Designing a minibinder against a Uma2 family endonuclease

The target was a Uma2 family endonuclease from Cyanophyceae.

Target sequence: MTSTLITAKWSLEEYHRMIAAGILSDRQVELLQGEIVEMAPEGQPHAHLSSDGADYIRVVLVLRDQAKVREEKPITLPNASELEPDIAVVQNLGDVYLEHHPYPENIFWVIEYADSSLVTDLEIKSQVYAQAGIQEYWVVNLKYMEL

Starting binder sequence: MKVYMRLPKSEAELAIKVKSAFGIVSLDVPDDKVKKLAKYLWEEIDDSKAPTMTFNIAEAMRFVREE

Modelled complex:
Amino acid sequence: MTSTLITAKWSLEEYHRMIAAGILSDRQVELLQGEIVEMAPEGQPHAHLSSDGADYIRVVLVLRDQAKVREEKPITLPNASELEPDIAVVQNLGDVYLEHHPYPENIFWVIEYADSSLVTDLEIKSQVYAQAGIQEYWVVNLKYMEL
Amino acid sequence: MKVYMRLPKSEAELAIKVKSAFGIVSLDVPDDKVKKLAKYLWEEIDDSKAPTMTFNIAEAMRFVREE
Repeated sequence: MTSTLITAKWSLEEYHRMIAAGILSDRQVELLQGEIVEMAPEGQPHAHLSSDGADYIRVVLVLRDQAKVREEKPITLPNASELEPDIAVVQNLGDVYLEHHPYPENIFWVIEYADSSLVTDLEIKSQVYAQAGIQEYWVVNLKYMEL
Repeated sequence: MKVYMRLPKSEAELAIKVKSAFGIVSLDVPDDKVKKLAKYLWEEIDDSKAPTMTFNIAEAMRFVREE
């Protein structure tokens, strides 16, 4: 038999209804290609470096008021996906983001920090971002830190 | 520590990415050394294999210290 278990897929609209109903409020989740996946807790190097990286981008690299740095906030992608990257550098569209999260055309740069367990995440998310047309996606692999 | 990123379209773009990669991990590398490293890395890029590259921070710092 060549079949495998078939998991339920969720649309973005269904995912938003779950959020609004409070069903997901106790969990740190993302929607990835129709699947609700839990985010791993951050260790100290991840939290520290992602926070410092965001500060660096905000103060040093983003020298125009045309861009906004978002940390761990949703971005809405095609193919039933809504992810919360560690850092997203997006168009500064002010209160537009009260109506919807940034779409791929609003996003200049996505940065994820990942510790040693996450090769599969790199491959899957890289494909999702590329298919969405995200122009710049970085993964900082924290494995083999030299301290 | 490694940074996976999209292949740059030019040596100049690679230099910007290299500087940014050092910065987001709190390493202050002089611009002249960043340019030398970017030139070296640009000559090693093989875009026929993948749309991405890996920037190895530890190896990059060894290169920088030897310059």

Every structure and binding outcome here is a prediction from modeling, not a measurement.

The first trial mutated binder Ala21 to Glu. Of the two designs, the starting one was predicted to be by far the better binder, and it remained the incumbent, the best design so far. Ala21 had rested against target Trp138, whereas the variant could not be placed reliably. A larger, charged side chain probably fitted badly against that aromatic ring.

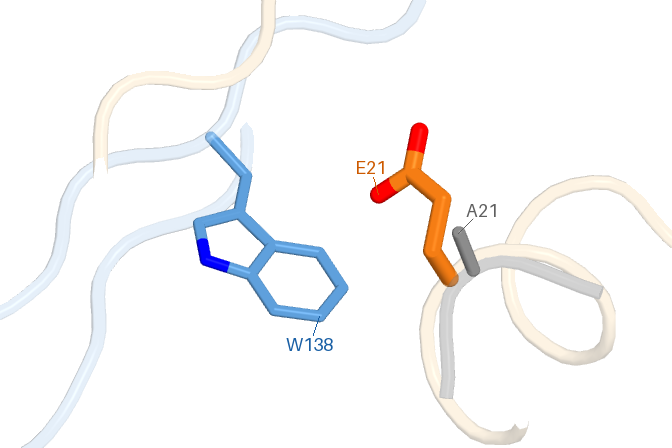
Binder Ala21 to Glu beside target Trp138, with the old side chain gray, the new one orange and the target blue. The close-ups each come from a single predicted structure, whose polar contacts are dashed; the discussion ignores those that don't recur across predictions.

The second trial combined Met5 to Phe, Glu13 to Leu, Gly23 to Arg and Ala58 to Val. The set was predicted to weaken binding greatly. Binder Met5 had touched target Trp138, Glu13 had sat near target Glu136, Gly23 had grazed target Tyr56, and Ala58 had met target Glu146. With no dependable model of the new complex, the loss could not be traced to any one mutation.

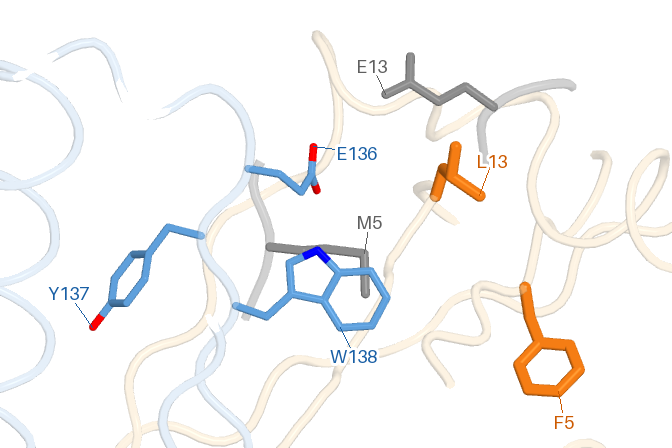
Binder Met5 to Phe and Glu13 to Leu, overlaid beside target Glu136, Tyr137 and Trp138.

Next came Tyr4 to Lys, Lys17 to Asn, Ala21 to Val and Ile24 to Asp. This variant was expected to come out far behind the incumbent, and its position on the target was uncertain. Binder Lys17 had formed a salt bridge with target Glu136 and, like Ala21 and Ile24, had leaned on target Trp138, while Tyr4 had lain along target Val139. Losing the charge pair or putting aspartate in a greasy site could each have hurt.

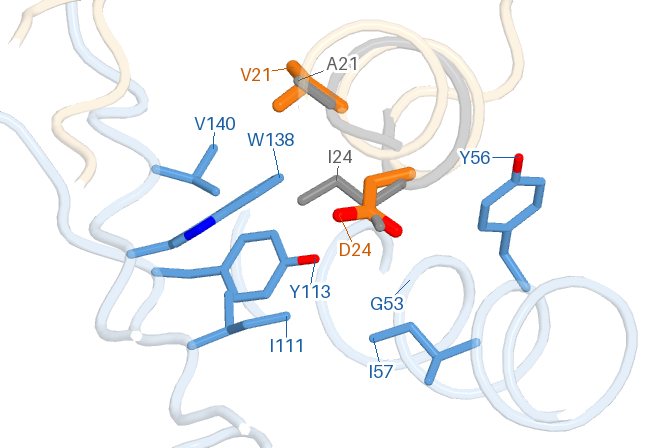
Binder Ile24 to Asp and Ala21 to Val, overlaid beside target Ile57, Ile111 and Trp138.

Mutating Ile24 to Gly alone seemed to diminish the computed affinity. The isoleucine had nestled against target Ile57 and Trp138. With glycine, the binder sat differently, and this position only brushed target Asp52, Gly53 and Tyr56. The binder's first helix apparently needed a hydrophobic anchor here, and glycine may also have loosened the helix itself.

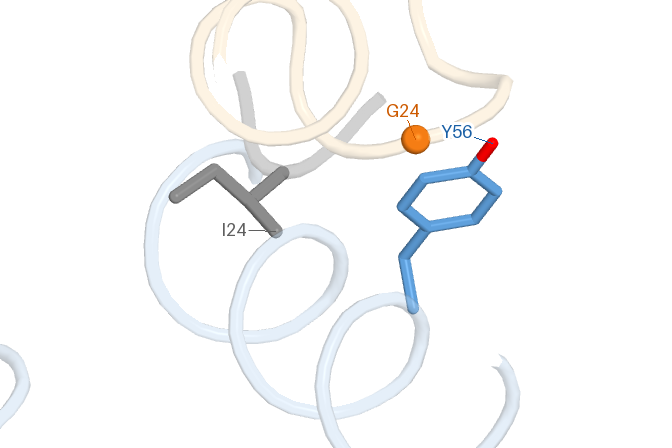
Binder Ile24 to Gly, overlaid beside target Tyr56.

The fifth trial changed Ser20 to Leu. Predicted recognition of the target improved, and the variant became the incumbent. Serine had reached only target Trp138, while leucine lay against both that ring and target Trp109. Bridging two tryptophans with a nonpolar side chain plausibly buried more greasy surface, outweighing a lost contact between binder Ala58 and target Glu146.

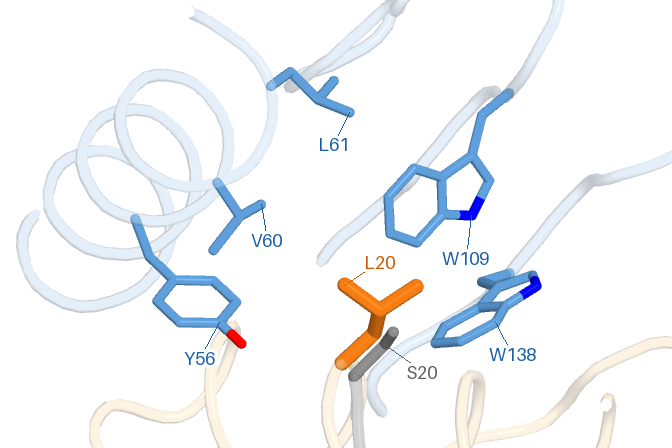
Binder Ser20 to Leu among target Tyr56, Val60, Trp109 and Trp138.

Following Tyr4 to Leu, the binder was predicted to hold the target about as tightly as before, and tyrosine stayed. Leucine lost a contact with target Asn141 but still touched target Val139 and kept the backbone hydrogen bond to it. That bond joined the binder's first strand to a target strand through main-chain atoms, which may explain the tolerance.

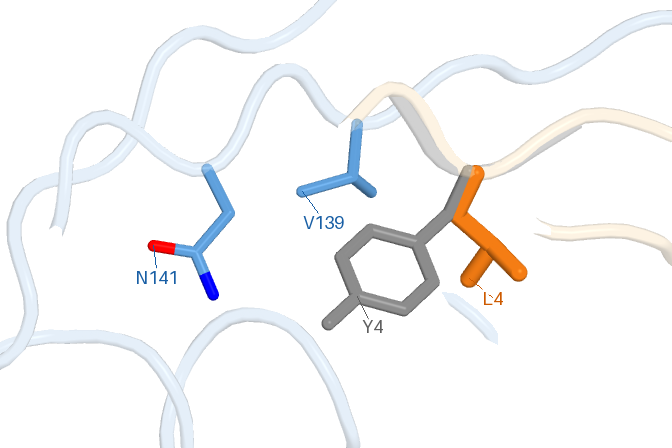
Binder Tyr4 to Leu beside target Val139 and Asn141.

The next trial mutated Lys2 to Leu. Neither variant nor incumbent emerged as the better predicted binder, so nothing was carried forward. Both residues made the same backbone hydrogen bond with target Asn141, suggesting that the side chain mattered little. Binder Tyr4 lost its contact with that asparagine at no evident cost.

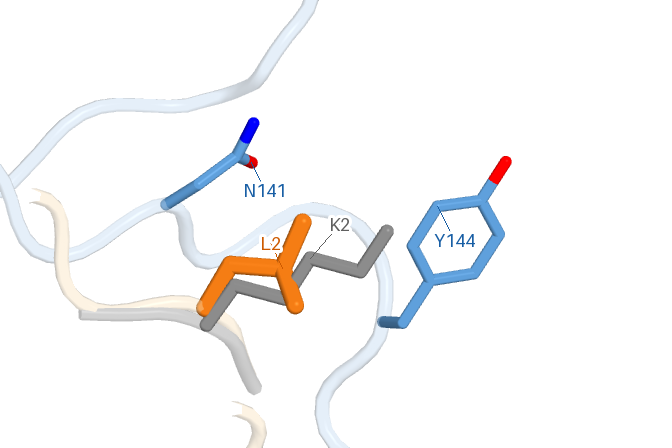
Binder Lys2 to Leu beside target Asn141 and Tyr144.

Met5 to Val was predicted to weaken binding. Methionine had reached target Trp138, but valine met target Gln135 instead. Along the same stretch, binder Met1 let go of target Leu142, and Tyr4 of target Asn141. Although valine generally suits a strand, it was probably too short to cover the tryptophan from here.

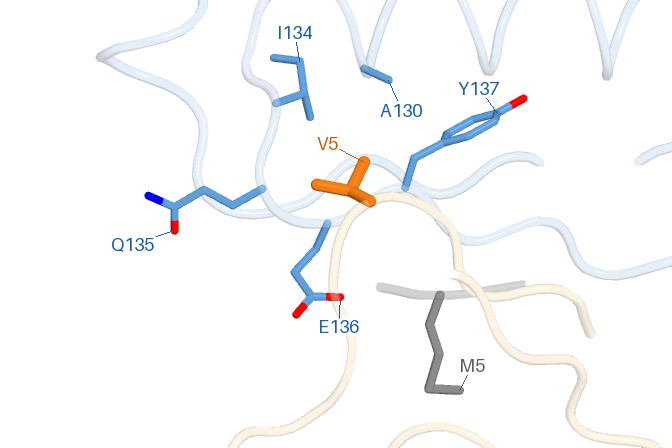
Binder Met5 to Val, overlaid beside target Ile134, Gln135, Glu136 and Tyr137.

The ninth trial made Glu13 to Leu by itself. The variant was expected to fall far behind the incumbent, and it yielded no trustworthy complex. Binder Glu13 had been close to target Glu136, so removing a like charge might have looked helpful, and the contacts did not explain the result. This mutation may have been enough to sink the second trial too.

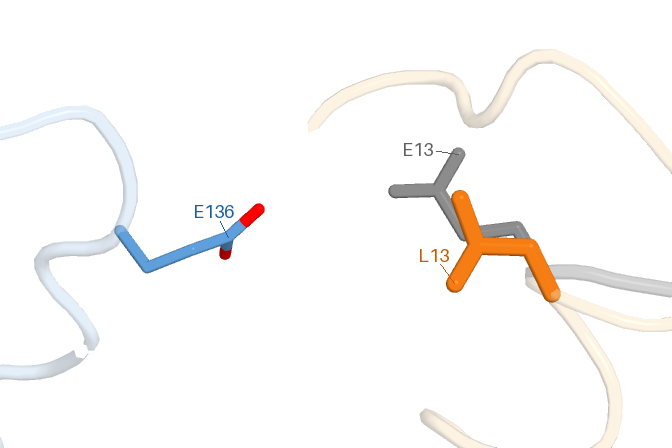
Binder Glu13 to Leu, overlaid beside target Glu136.

Arg6 to Pro seemed to enhance the modeled affinity greatly, and it joined Leu20 in the incumbent. Arginine had lain against target Gln135 and hydrogen-bonded to its backbone, whereas proline settled against target Glu136. An uncharged side chain fitting closely against the target strand may have been worth more than the hydrogen bond it replaced.

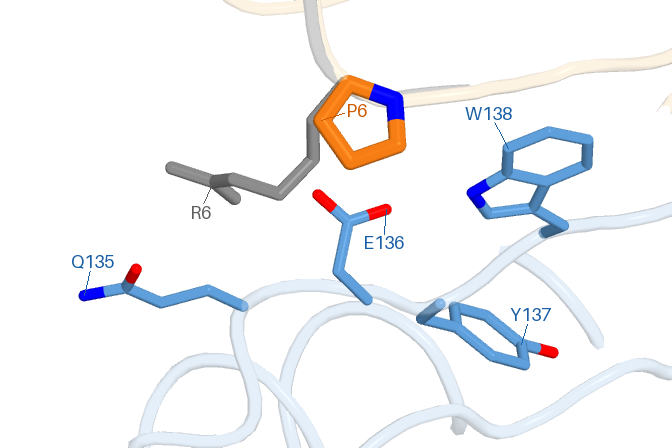
Binder Arg6 to Pro beside target Gln135, Glu136 and Tyr137.

In the Lys2 to Ser variant, predicted recognition was about equal to that of the incumbent, which was retained. The backbone hydrogen bond with target Asn141 survived again. Charged, greasy and small polar residues had now behaved alike here, as would be expected of a position that worked through its main chain.

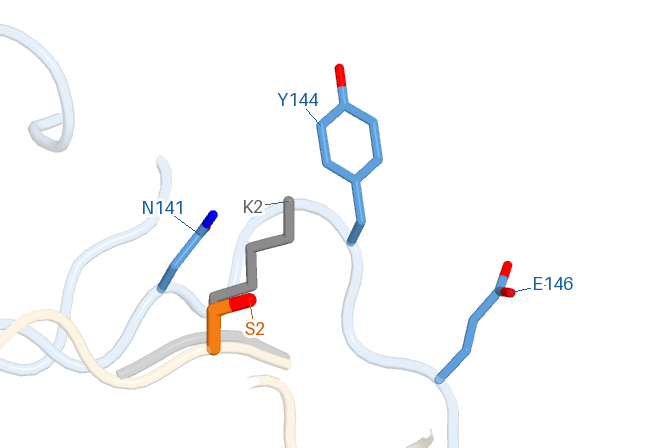
Binder Lys2 to Ser near target Asn141, Tyr144 and Glu146.

The twelfth trial brought together Tyr4 to Val, Pro6 to Lys, Leu20 to Ala and Gly23 to Pro. The result was predicted to bind far less tightly. Binder Ala20 scarcely reached target Trp109 and Trp138, Lys6 traded proline's packing for hydrogen bonds with target Gln135 and Glu136, and Val4 kept only its backbone bond. Binder Pro23 met target Tyr56 but may have strained its helix. New contacts elsewhere did not compensate, and no single cause could be isolated.

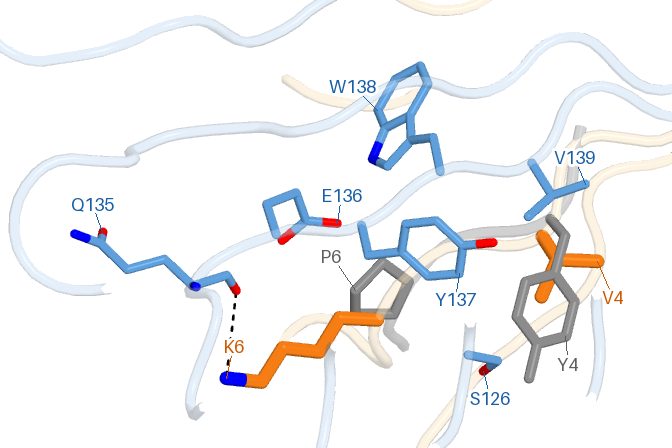
Binder Tyr4 to Val and Pro6 to Lys along target Gln135 through Val139.

Another trial combined Lys2 to Arg, Pro6 to Gly, Ala21 to Ile and Ser26 to Gly. Of the two designs, the incumbent was the better predicted binder. Binder Arg2 kept its backbone bond and Ile21 pressed on target Trp138, but Gly6 lost target Glu136 and Gly26 made no lasting contact. Binder Ile24 also gave up target Ile111 and a hydrogen bond to target Tyr113. Lost packing at position 6 and crowding at position 21 were both possible causes.

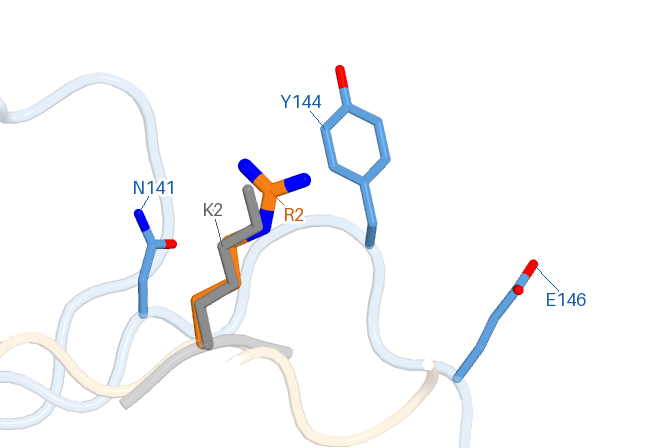
Binder Lys2 to Arg near target Asn141, Tyr144 and Glu146.

Together, Tyr4 to Arg, Lys19 to Glu, Ile24 to Leu and Val25 to Met were predicted to weaken binding. Binder Arg4 added a salt bridge with target Glu123, while Glu19 and Met25 only skimmed the surface. Binder Leu24 stayed in the hydrophobic site and met target Gly53, but lost target Val140 and the hydrogen bond to target Tyr113. Side-chain shape may therefore have mattered there, although the other mutations could have contributed.

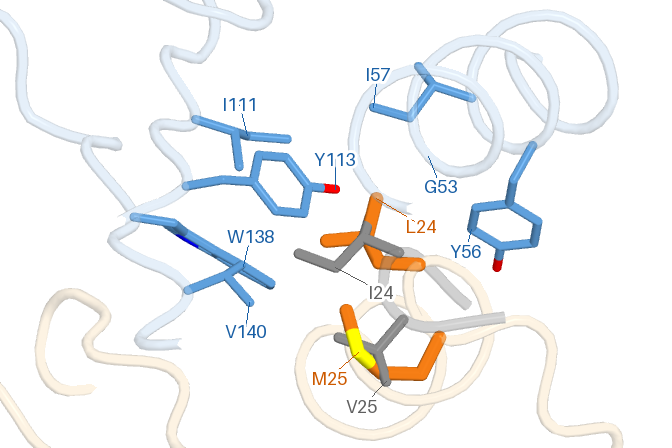
Binder Ile24 to Leu and Val25 to Met among target Ile57, Tyr113, Trp138 and Val140.

The fifteenth trial made Lys2 to Ser, Tyr4 to Thr, Asp46 to Lys and Phe55 to Leu. It was expected to come out ahead of the incumbent, and all four mutations were kept. Binder Ser2 and Thr4 preserved the backbone bonds to target Asn141 and Val139, though threonine lacked tyrosine's packing, and binder Val25 now rested on target Val140. Binder positions 46 and 55 stayed clear of the target. Threonine's liking for strands may have helped, but the credit belonged to the set.

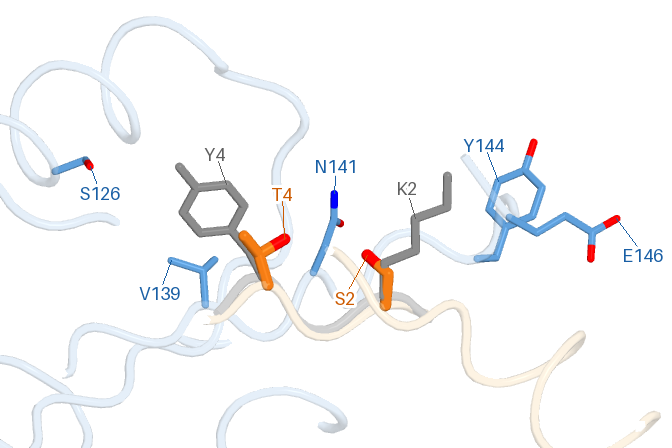
Binder Tyr4 to Thr and Lys2 to Ser beside target Val139, Asn141 and Tyr144.

Pro6 to Met seemed to leave the computed affinity intact, and proline stayed. Methionine kept the contact with target Glu136, added a hydrogen bond to it from the backbone, and reached target Tyr137. Proline's rigid ring was apparently not essential. What the two residues shared was a nonpolar side chain lying against this part of the target.

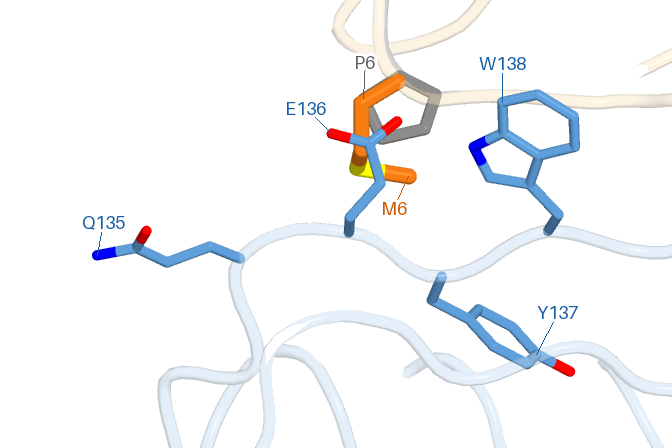
Binder Pro6 to Met beside target Glu136, Tyr137 and Trp138.

In the Met5 to Asp variant, predicted recognition was far poorer than in the incumbent. Aspartate left target Trp138 and only grazed target Ile134, Gln135 and Glu136. The binder shifted, and although its Met1 now reached the tryptophan, its Ser2 and Thr4 both lost their backbone bonds. Hydrophobic packing at position 5 probably helped keep the whole strand in register.

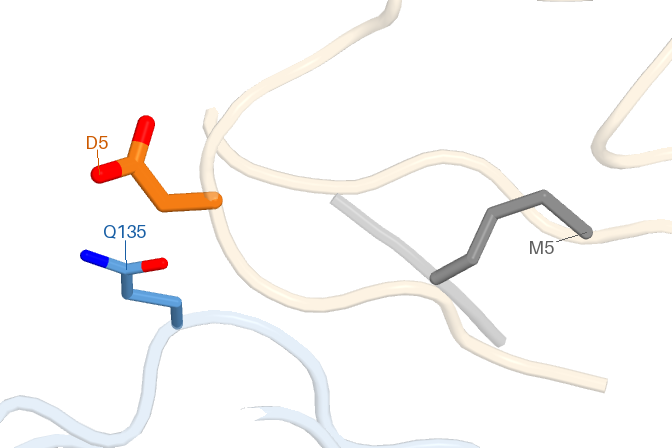
Binder Met5 to Asp, overlaid beside target Gln135.

After Ala58 to Leu, in the third helix, the binder was predicted to bind about as tightly as the incumbent, which stayed in place. Alanine had been just within reach of target Glu146, and leucine found no stable partner. Binder Met1 lost target Leu142 without apparent penalty. Position 58 seemed too peripheral for added bulk to count.

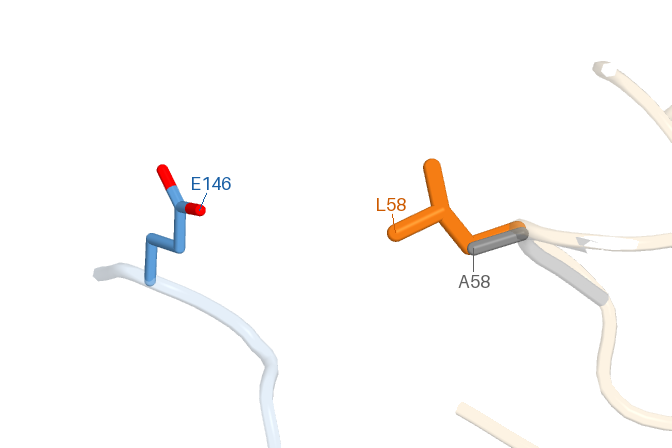
Binder Ala58 to Leu near target Glu146.

The nineteenth trial combined Val3 to Ile, Met5 to Phe, Asn56 to Ser and Ala58 to Val. Neither design stood out as the better predicted binder, so the incumbent held. Binder Ile3 touched target Val140 in place of Trp138, Phe5 covered that tryptophan as methionine had, and Ser56 and Val58 stayed off the interface. In this company, another large hydrophobic residue appeared acceptable at position 5.

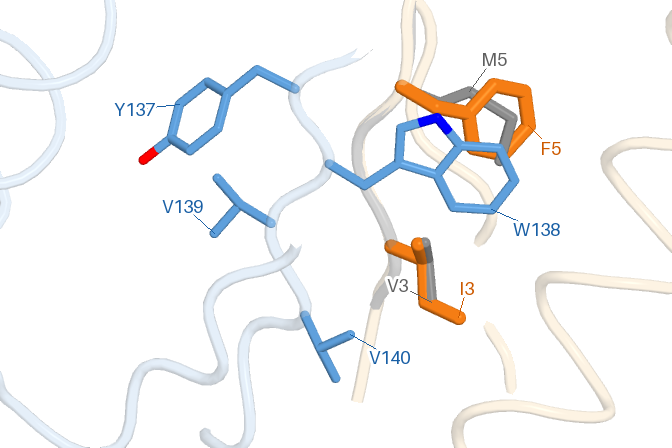
Binder Val3 to Ile and Met5 to Phe along target Tyr137 through Val140.

The best design overall came from the fifteenth trial and carried Lys2 to Ser, Tyr4 to Thr, Arg6 to Pro, Ser20 to Leu, Asp46 to Lys and Phe55 to Leu. It was predicted to bind far better than the start, with a confidently modeled interface.

Final binder sequence: MSVTMPLPKSEAELAIKVKLAFGIVSLDVPDDKVKKLAKYLWEEIKDSKAPTMTLNIAEAMRFVREE

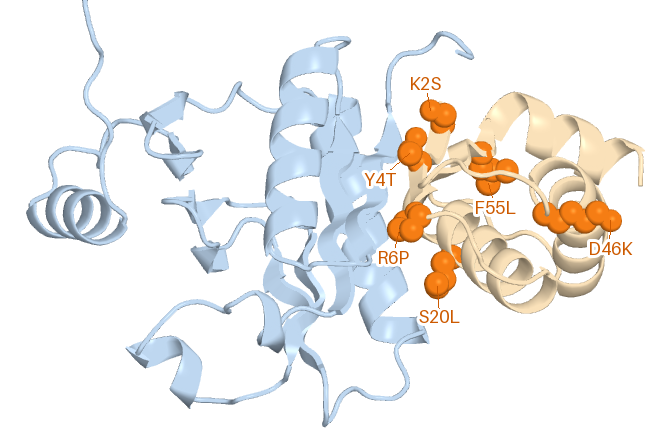
The final complex, with the target pale blue, the binder pale orange and side chains that differ from the start as orange spheres.

The predictions favored a binder that paired a strand with the target's and surrounded target Trp138 with nonpolar surface. Binder positions 2 and 4 supplied backbone bonds to target Asn141 and Val139 and accepted varied side chains. Position 3 offered a branched hydrophobic residue, position 5 did best with a long one reaching the tryptophan, and position 6 with proline or methionine against target Glu136. On the binder's first helix, the favored arrangement had Leu20 spanning target Trp109 and Trp138, a small Ala21, Ile24 filling the site around target Ile57 and Ile111, and Val25 on target Val140. It also retained the salt bridge from binder Lys17 to target Glu136, though that was never probed alone.

The predictions argued against acidic residues at binder positions 5 and 21, against shortening Met5 or Ile24, and against swapping Glu13 for leucine, however awkward its charge looked.